# Fitting a helical minibinder to a phage tail assembly chaperone-like domain

Exposed backbone, small polar side chains and arginines are all comfortable in water, so a binder that covers them has to replace the hydrogen bonds it takes away. This site on a phage tail assembly chaperone-like domain-containing protein posed that problem, with a few nonpolar side chains scattered among the polar groups.

Target sequence: MRFYSQTTQTTYLRGMHASMPDDAVEITDELYLAVIGNPPTGKVRAHDDRGLPYLVDTSEVVLDFAAPERDWRDTKLSSVMWLRERHRDQLEIGTATTLTGEQFKELLVYMQSLRDWPQSPDFPQAEHRPVAPSWIAEQTQ

Starting binder sequence: SDKEFVKKEFKNVEKNFYKHKKAGDLINMQYPLYNAVGYLEIPLEALKEAQKELLKVYEKMKKEFLEAVRKANQ

Folding the sequences together gives this model.
């Protein structure tokens, strides 16, 4: 006999599993096959009031891309931090700066957009990531 | 037997994972991974060798899913 848990989004077999989640409810073989055992592409799971799954056309369910997207943001911010530090050091010692004043402003705006990225309504959609100034690739090679 | 049943169910999990991977359907690739974890939680002493085998398949699918997520995030 097969049970489904909305919390884990998988099934459990009475007599084979030692335990199952507290929210597990019995699922028919027909519903299991339609949603879990042989699902179509391009549909996503929704859940009814009993915690049983059904399929909808909408893709409003977002995978948890948040953790890897935060990692991308942290890595990217770290990778350009040295450009800010170099510019400030050059100004402090009075030598010619490698970045122009305009490039430095663009860098600071980009770094701030990276810091704010997790709070964006577009987060964690990678296609909406803050766009680096084009000249940064030449600096980091 | 319980061993053959679990292996058959897990083979279907594998089939669904690669179907969704081929279609580029990242949302639906996650569900076979949840199902795989469920089958690996069955505590059967007679399944120890089968469980090692299925764990390798799960780890491969998990690695491929995480790679697909990274590519989507580039």
């Amino acid at each position: 006999m097969r049970f489904y848990s909305q919390t884990t989004q998988t099934t459990y077999l009475r007599g084979m599993h030692a335990s199952m989640p507290d929210d597990a409810v019995e699922i028919t073989d027909e519903l299991y096959l339609a949603v879990i055992g042989n699902p179509p592409t391009g549909k996503v799971r929704a859940h009814d009031d009993r915690g049983l799954p059904y399929l909808v056309d909408t893709s409003e369910v977002v995978l948890d891309f948040a953790a890897p997207e935060r990692d991308w943001r942290d890595t990217k911010l770290s990778s350009v931090m040295w450009l800010r530090e170099r510019h400030r050091d050059q100004l402090e010692i009075g030598t010619a700066t490698t970045l122009t004043g305009e490039q430095f402003k663009e860098l600071l705006v980009y770094m701030q957009s990276l810091r704010d990225w997790p709070q964006s309504p577009d987060f964690p959609q990678a296609e909406h990531r803050p766009v680096a100034p084009s000249w940064i690739a030449e600096q980091t090679q | 037997s319980d061993k053959e049943f679990v292996k058959k169910e897990f083979k279907n999990v594998e089939k669904n994972f690669y179907k969704h991977k081929k279609a580029g359907d990242l949302i639906n690739m996650q569900y076979p991974l949840y199902n795989a974890v469920g089958y690996l939680e069955i505590p059967l002493e007679a399944l120890k060798e089968a469980q090692k085998e299925l764990l390798k398949v799960y780890e491969k699918m998990k690695k491929e899913f995480l790679e697909a997520v990274r590519k989507a995030n580039q």

The binder had 74 residues in three helices, the first two supplying most of the interface. Each trial modified the template, meaning the best design up to that point. All structures and binding effects here were predicted by computation, not measured at the bench.

## The polar faces of helices 1 and 2

Trial 1 changed Glu9 to Gln in binder helix 1, and predicted affinity stayed about level. The glutamate had formed a salt bridge with target Arg2 and a hydrogen bond to target Tyr32, whereas the neutral amide only grazed them. Perhaps those interactions earned little more than the cost of stripping water from the charges. The template kept Glu9.

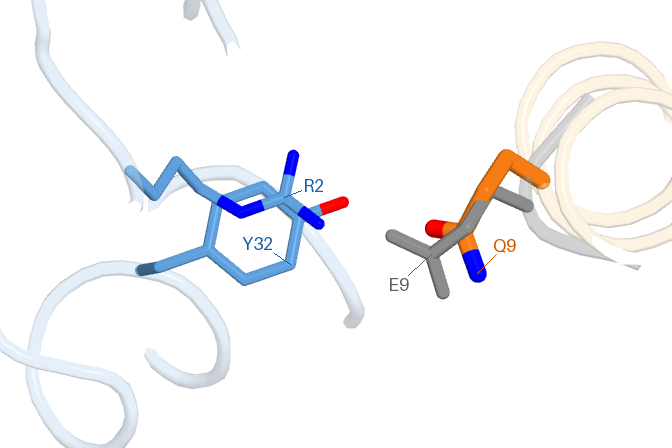
Binder Glu9 to Gln beside target Arg2 and Tyr32, with the old side chain gray, the new one orange and target residues blue. In every panel, a dashed line is a polar contact in that particular model; the text counts only contacts that most of the models share.

Trial 2 combined Glu9 to Asp with three substitutions in helix 2: Gln30 to Asn, Tyr31 to Pro and Asn35 to His. The variant was predicted to bind worse and was dropped. In the template, Tyr31 lay against target Arg45 and Asn35 hydrogen-bonded to target Thr10, but the variant could not be placed reliably. A helix-breaking proline was a plausible cause, though it was not isolated.

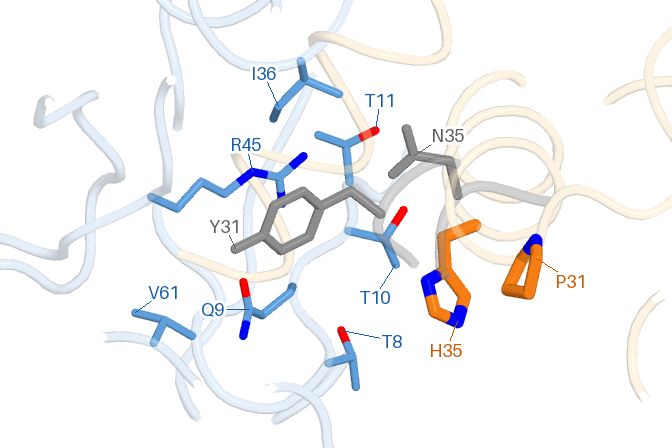
Binder Asn35 to His and Tyr31 to Pro, overlaid on the earlier pose near target Thr10 and Arg45.

In trial 3, Phe5 to Tyr, Ile27 to Phe, Asn35 to Gln and Glu41 to Tyr left predicted binding much the same. Tyr5, in helix 1, preserved the packing against target Leu13 and Met16 and added a hydrogen bond to target Arg2. On helix 2, Phe27 covered target Val44 and Leu63 as isoleucine had, Gln35 switched its hydrogen bond from target Thr10 to Tyr32, and Tyr41 found no steady partner. None was kept.

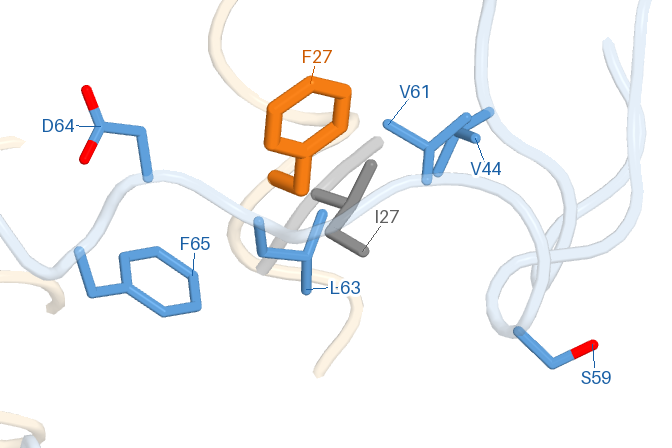
Binder Ile27 to Phe near target Val44 and Leu63.

Trial 4 introduced Lys15 to Pro and Lys19 to Tyr in helix 1, with Leu26 to Met and Gly38 to Ala in helix 2. Predicted affinity fell, and the template stood. Lys19 had hydrogen-bonded to the backbone of target Pro39, and Leu26 had rested on target Leu63. With no dependable model of the new complex, I could only suspect the proline or the loss of the lysine's amino group.

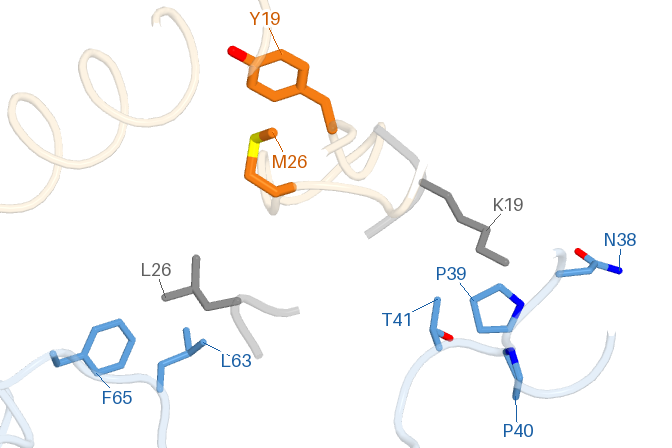
Binder Lys19 to Tyr and Leu26 to Met, overlaid on the earlier pose near target Pro39, Thr41 and Leu63.

Asn16 to Gln, alone in trial 5, made no appreciable difference to predicted affinity. This helix 1 asparagine had hydrogen-bonded to the backbone of target Gly37. The longer glutamine lay against target Gly37 and Asn38 and bonded to the latter, while binder Lys19 gained a hydrogen bond to that same Asn38 but lost its packing on target Thr41. Gains and losses apparently cancelled, and Asn16 stayed.

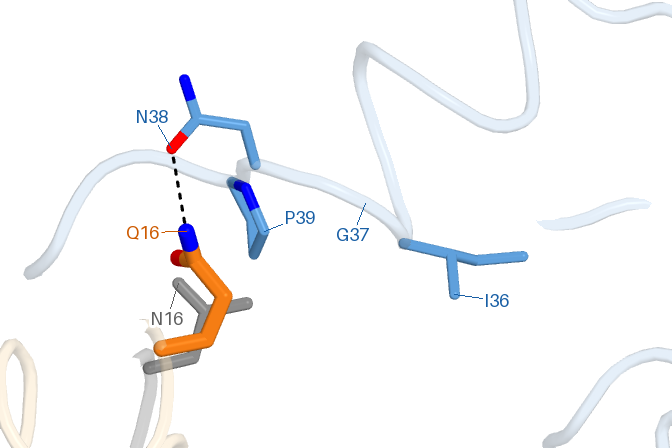
Binder Asn16 to Gln beside target Gly37 and Asn38.

## Helix 2 against the target's strands

Trial 6 changed Asn35 to Asp, which was predicted to improve binding and entered the template. Both side chains hydrogen-bonded to target Thr10, so the contacts alone did not explain the gain. A carboxylate of nearly the same shape may have accepted that bond more strongly, or benefited from the positive charge of nearby target Arg45.

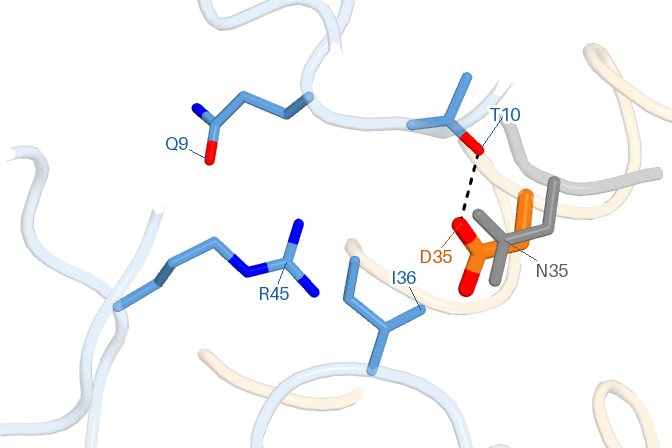
Binder Asn35 to Asp near target Thr10 and Arg45.

Trial 7 made Asp2 to Glu, Ile27 to Lys, Tyr31 to Gln and Leu47 to Phe, and predicted affinity held steady. Glu2, at the start of helix 1, still touched target Met16. Lys27 leaned on target Leu63, where isoleucine had met target Val44 and Val61. Gln31 retained the tyrosine's packing on target Arg45 and hydrogen-bonded to both it and target Gln9. Position 47, in helix 3, had no stable contact either way. The template was unchanged.

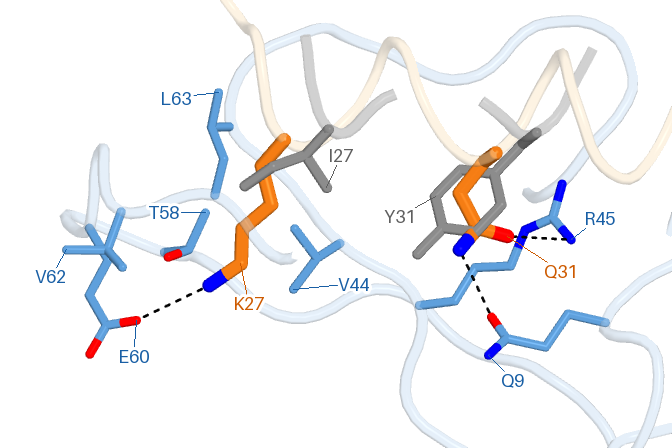
Binder Ile27 to Lys and Tyr31 to Gln near target Gln9, Val44, Arg45 and Leu63.

Trial 8 took Tyr31 to Gln by itself, and the variant was predicted to bind far worse. It had no reliable placement on the target, and Tyr31 was retained. An aromatic ring offers an arginine a broad surface, so losing that support for target Arg45 may have been costly. Since the same glutamine was tolerated in trial 7, its companions there presumably compensated, though the contacts did not show how.

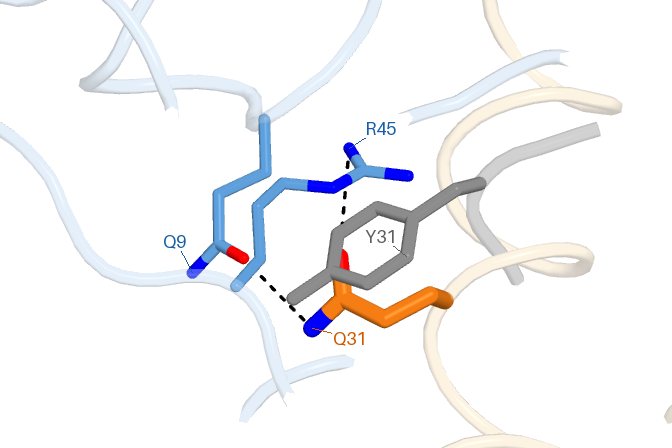
Binder Tyr31 to Gln beside target Gln9 and Arg45.

With Gly38 to Ala in trial 9, predicted affinity rose, and the alanine was carried forward. The backbone hydrogen bond to target His17 persisted, and binder Tyr31 gained packing against target Gln9. Alanine favors a helix more than glycine does, so it may have steadied helix 2. The result also suggested that the loss in trial 4 came from the other substitutions.

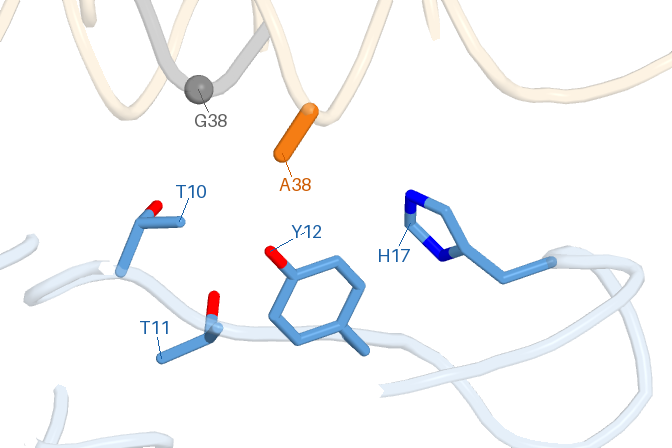
Binder Gly38 to Ala near target Thr10, Tyr12 and His17.

Trial 10 altered helix 2 with Leu26 to Ile, Ile27 to Met, Asn28 to Asp and Asp35 to Val. The set was predicted to impair binding severely and was discarded, with no trustworthy pose to inspect. Leu26 and Ile27 had together covered target Val61, Leu63 and Phe65, and Asn28 had hydrogen-bonded to the backbone of target Lys43. Aspartate lacks the amide's donor, and valine's side chain cannot bond to target Thr10, so either could have contributed.

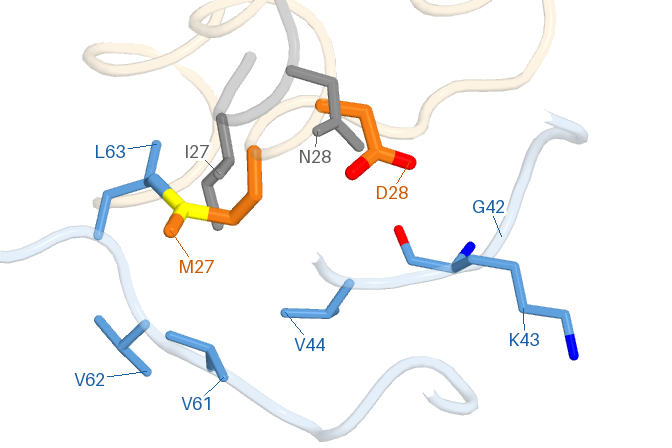
Binder Ile27 to Met and Asn28 to Asp near target Lys43, Val61 and Leu63.

## Around target Met16 and the flanking polar sites

Trial 11 brought Glu41 to Lys at the end of helix 2, Pro43 to Glu in the following loop, and Glu45 to Pro and Leu66 to Glu in helix 3. This design was predicted to bind better and became the template. Direct contacts offered little explanation: positions 41 and 43 only brushed the target around Met16 to Ala18 in the new model, much as before, and the others had no steady partner. A change in loop shape or charge distribution was possible.

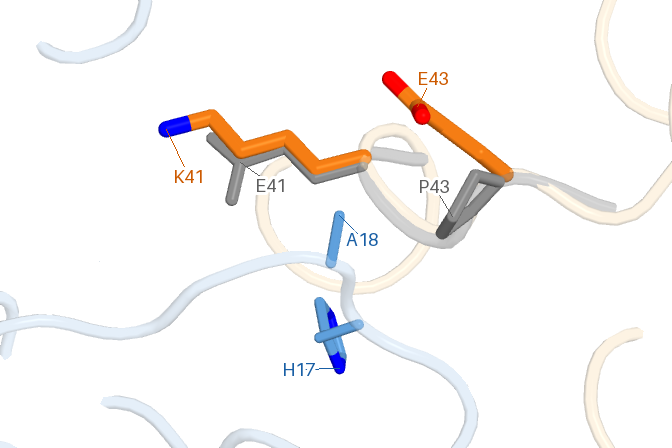
Binder Pro43 to Glu and Glu41 to Lys near target His17 and Ala18, with the old binder overlaid on the new pose.

In trial 12, Asn16 to Gln, Gln30 to Arg, Leu44 to Ile and Leu54 to Phe raised predicted affinity, and all were adopted. Gln16 kept the bond to the backbone of target Gly37, traded packing on target Pro39 for Gly37 and Asn38, and joined binder Lys19 in hydrogen-bonding to that Asn38. In the loop, Ile44 reached target Met16 where leucine had made no steady contact, and binder Val6 also closed on it. Arg30 and Phe54 had no lasting partners. Gln16 alone had been neutral on an earlier template, so fuller enclosure of the methionine was an attractive but unproven explanation.

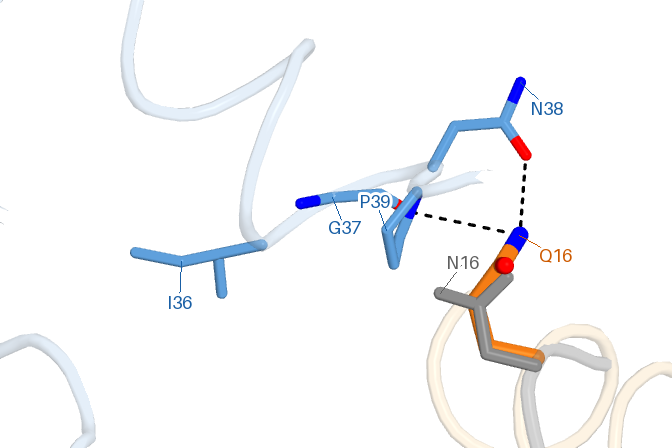
Binder Asn16 to Gln alongside target Gly37, Asn38 and Pro39.

Trial 13 combined Phe5 to Asn, Val6 to Lys, Lys19 to Arg and Tyr39 to Met. Predicted affinity fell sharply, and the template stood. No convincing pose emerged, but polar side chains had replaced the hydrophobic ones that helix 1 laid over target Leu13 and Met16. The hydroxyl of Tyr39, a residue that had hydrogen-bonded to target Arg2, was also gone, and arginine may not have reproduced the lysine's bonds to target Asn38 and Pro39. These effects could not be separated.

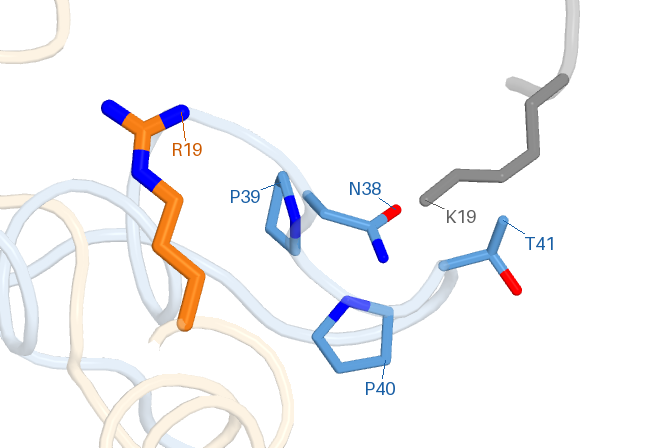
Binder Lys19 to Arg, overlaid on the earlier pose near target Asn38, Pro39 and Thr41.

Phe5 to Met, in trial 14, was predicted to leave binding essentially unchanged. Methionine held on to target Leu13 but gave up target Met16, and binder Gln16 lost its packing on target Asn38. A flexible nonpolar chain therefore seemed an adequate substitute for the ring, although the template kept Phe5.

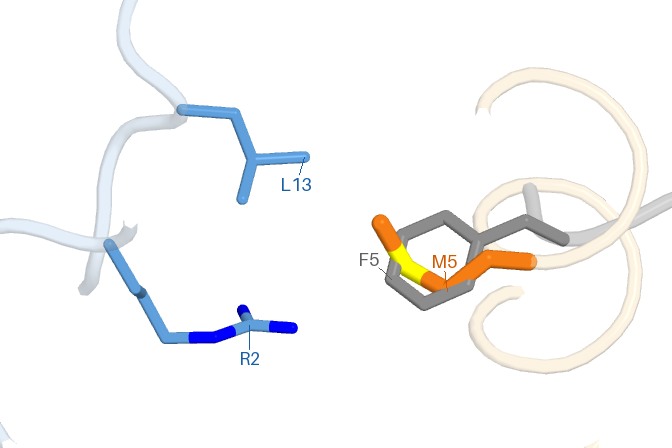
Binder Phe5 to Met near target Arg2 and Leu13, with the old binder overlaid on the new pose.

Trial 15 changed Ile42 to Phe in the binder's loop and was predicted to impair binding. Isoleucine had nestled against target Met16 and His17. The ring reached target Leu13 as well, but binder Asp2 and Val6 both lost contact with target Met16. The extra bulk may have crowded helix 1 away from the methionine, and Ile42 stayed.

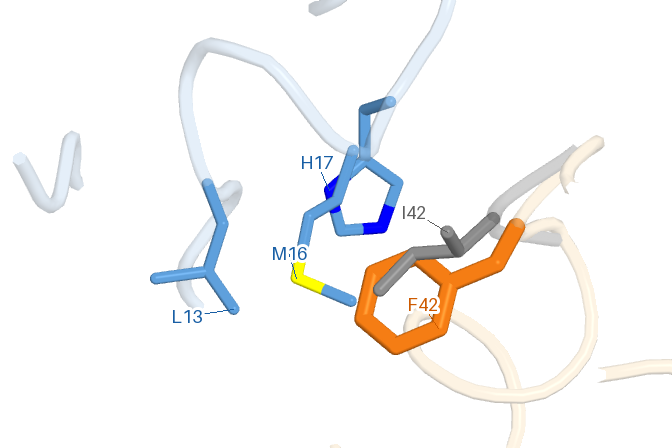
Binder Ile42 to Phe among target Leu13, Met16 and His17.

Trial 16 made Asp2 to Glu, Tyr31 to Gln, Asp35 to Leu and Ile44 to Asp, and the variant was predicted to bind far worse. Glu2 still touched target Met16, and Gln31 bonded to target Gln9 and Arg45 as in trial 7. Leu35, however, exchanged the hydrogen bond to target Thr10 for packing on target Tyr32, while both Asp44 and binder Val6 fell away from target Met16. Disturbing polar and nonpolar sites together probably accounted for the loss, and nothing was kept.

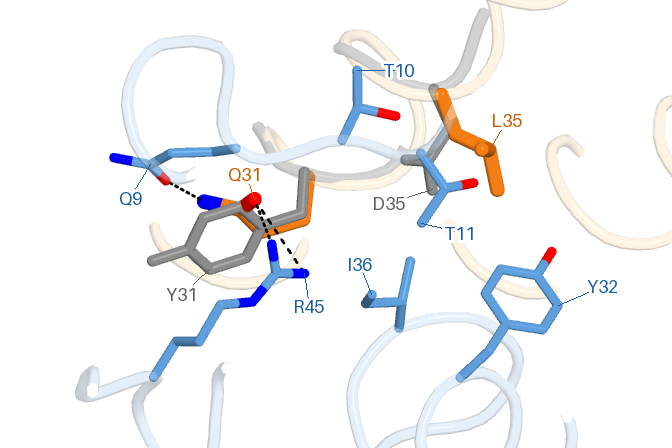
Binder Tyr31 to Gln and Asp35 to Leu near target Gln9, Thr10, Tyr32 and Arg45.

## The interface as a whole

The best design was the template from trial 12, which included the substitutions of trials 6, 9 and 11. It had a confidently modelled interface and was predicted to bind far better than the start.

Final binder sequence: SDKEFVKKEFKNVEKQFYKHKKAGDLINMRYPLYDAVAYLKIEIPALKEAQKEFLKVYEKMKKEFEEAVRKANQ

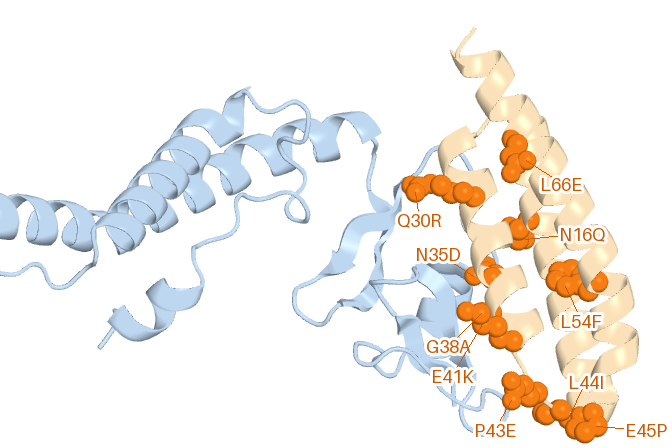
The final complex, with the target pale blue, the binder pale orange and side chains that differ from the start as orange spheres.

The predictions favored a snug nonpolar collar around target Met16, built from binder Phe5, Val6, Ile42 and Ile44, with methionine acceptable at position 5. On helix 2 they favored Tyr31 against target Gln9 and Arg45, aspartate at 35 for target Thr10, and alanine at 38, each supported by a single substitution. Along the target stretch from Gly37 to Lys43, binder Asn12, Gln16, Lys19, Asp25 and Asn28 supplied polar partners for the backbone, though their individual worth was not established. The charge on binder Glu9 appeared dispensable, and position 27 tolerated varied side chains in combination with other changes.

The predictions disfavored a bulky ring at binder position 42 and glutamine alone at 31. Less certainly, because the evidence came from combined substitutions, they argued against prolines within the binding helices, nonpolar residues at 35, and polar or charged replacements in the collar around target Met16.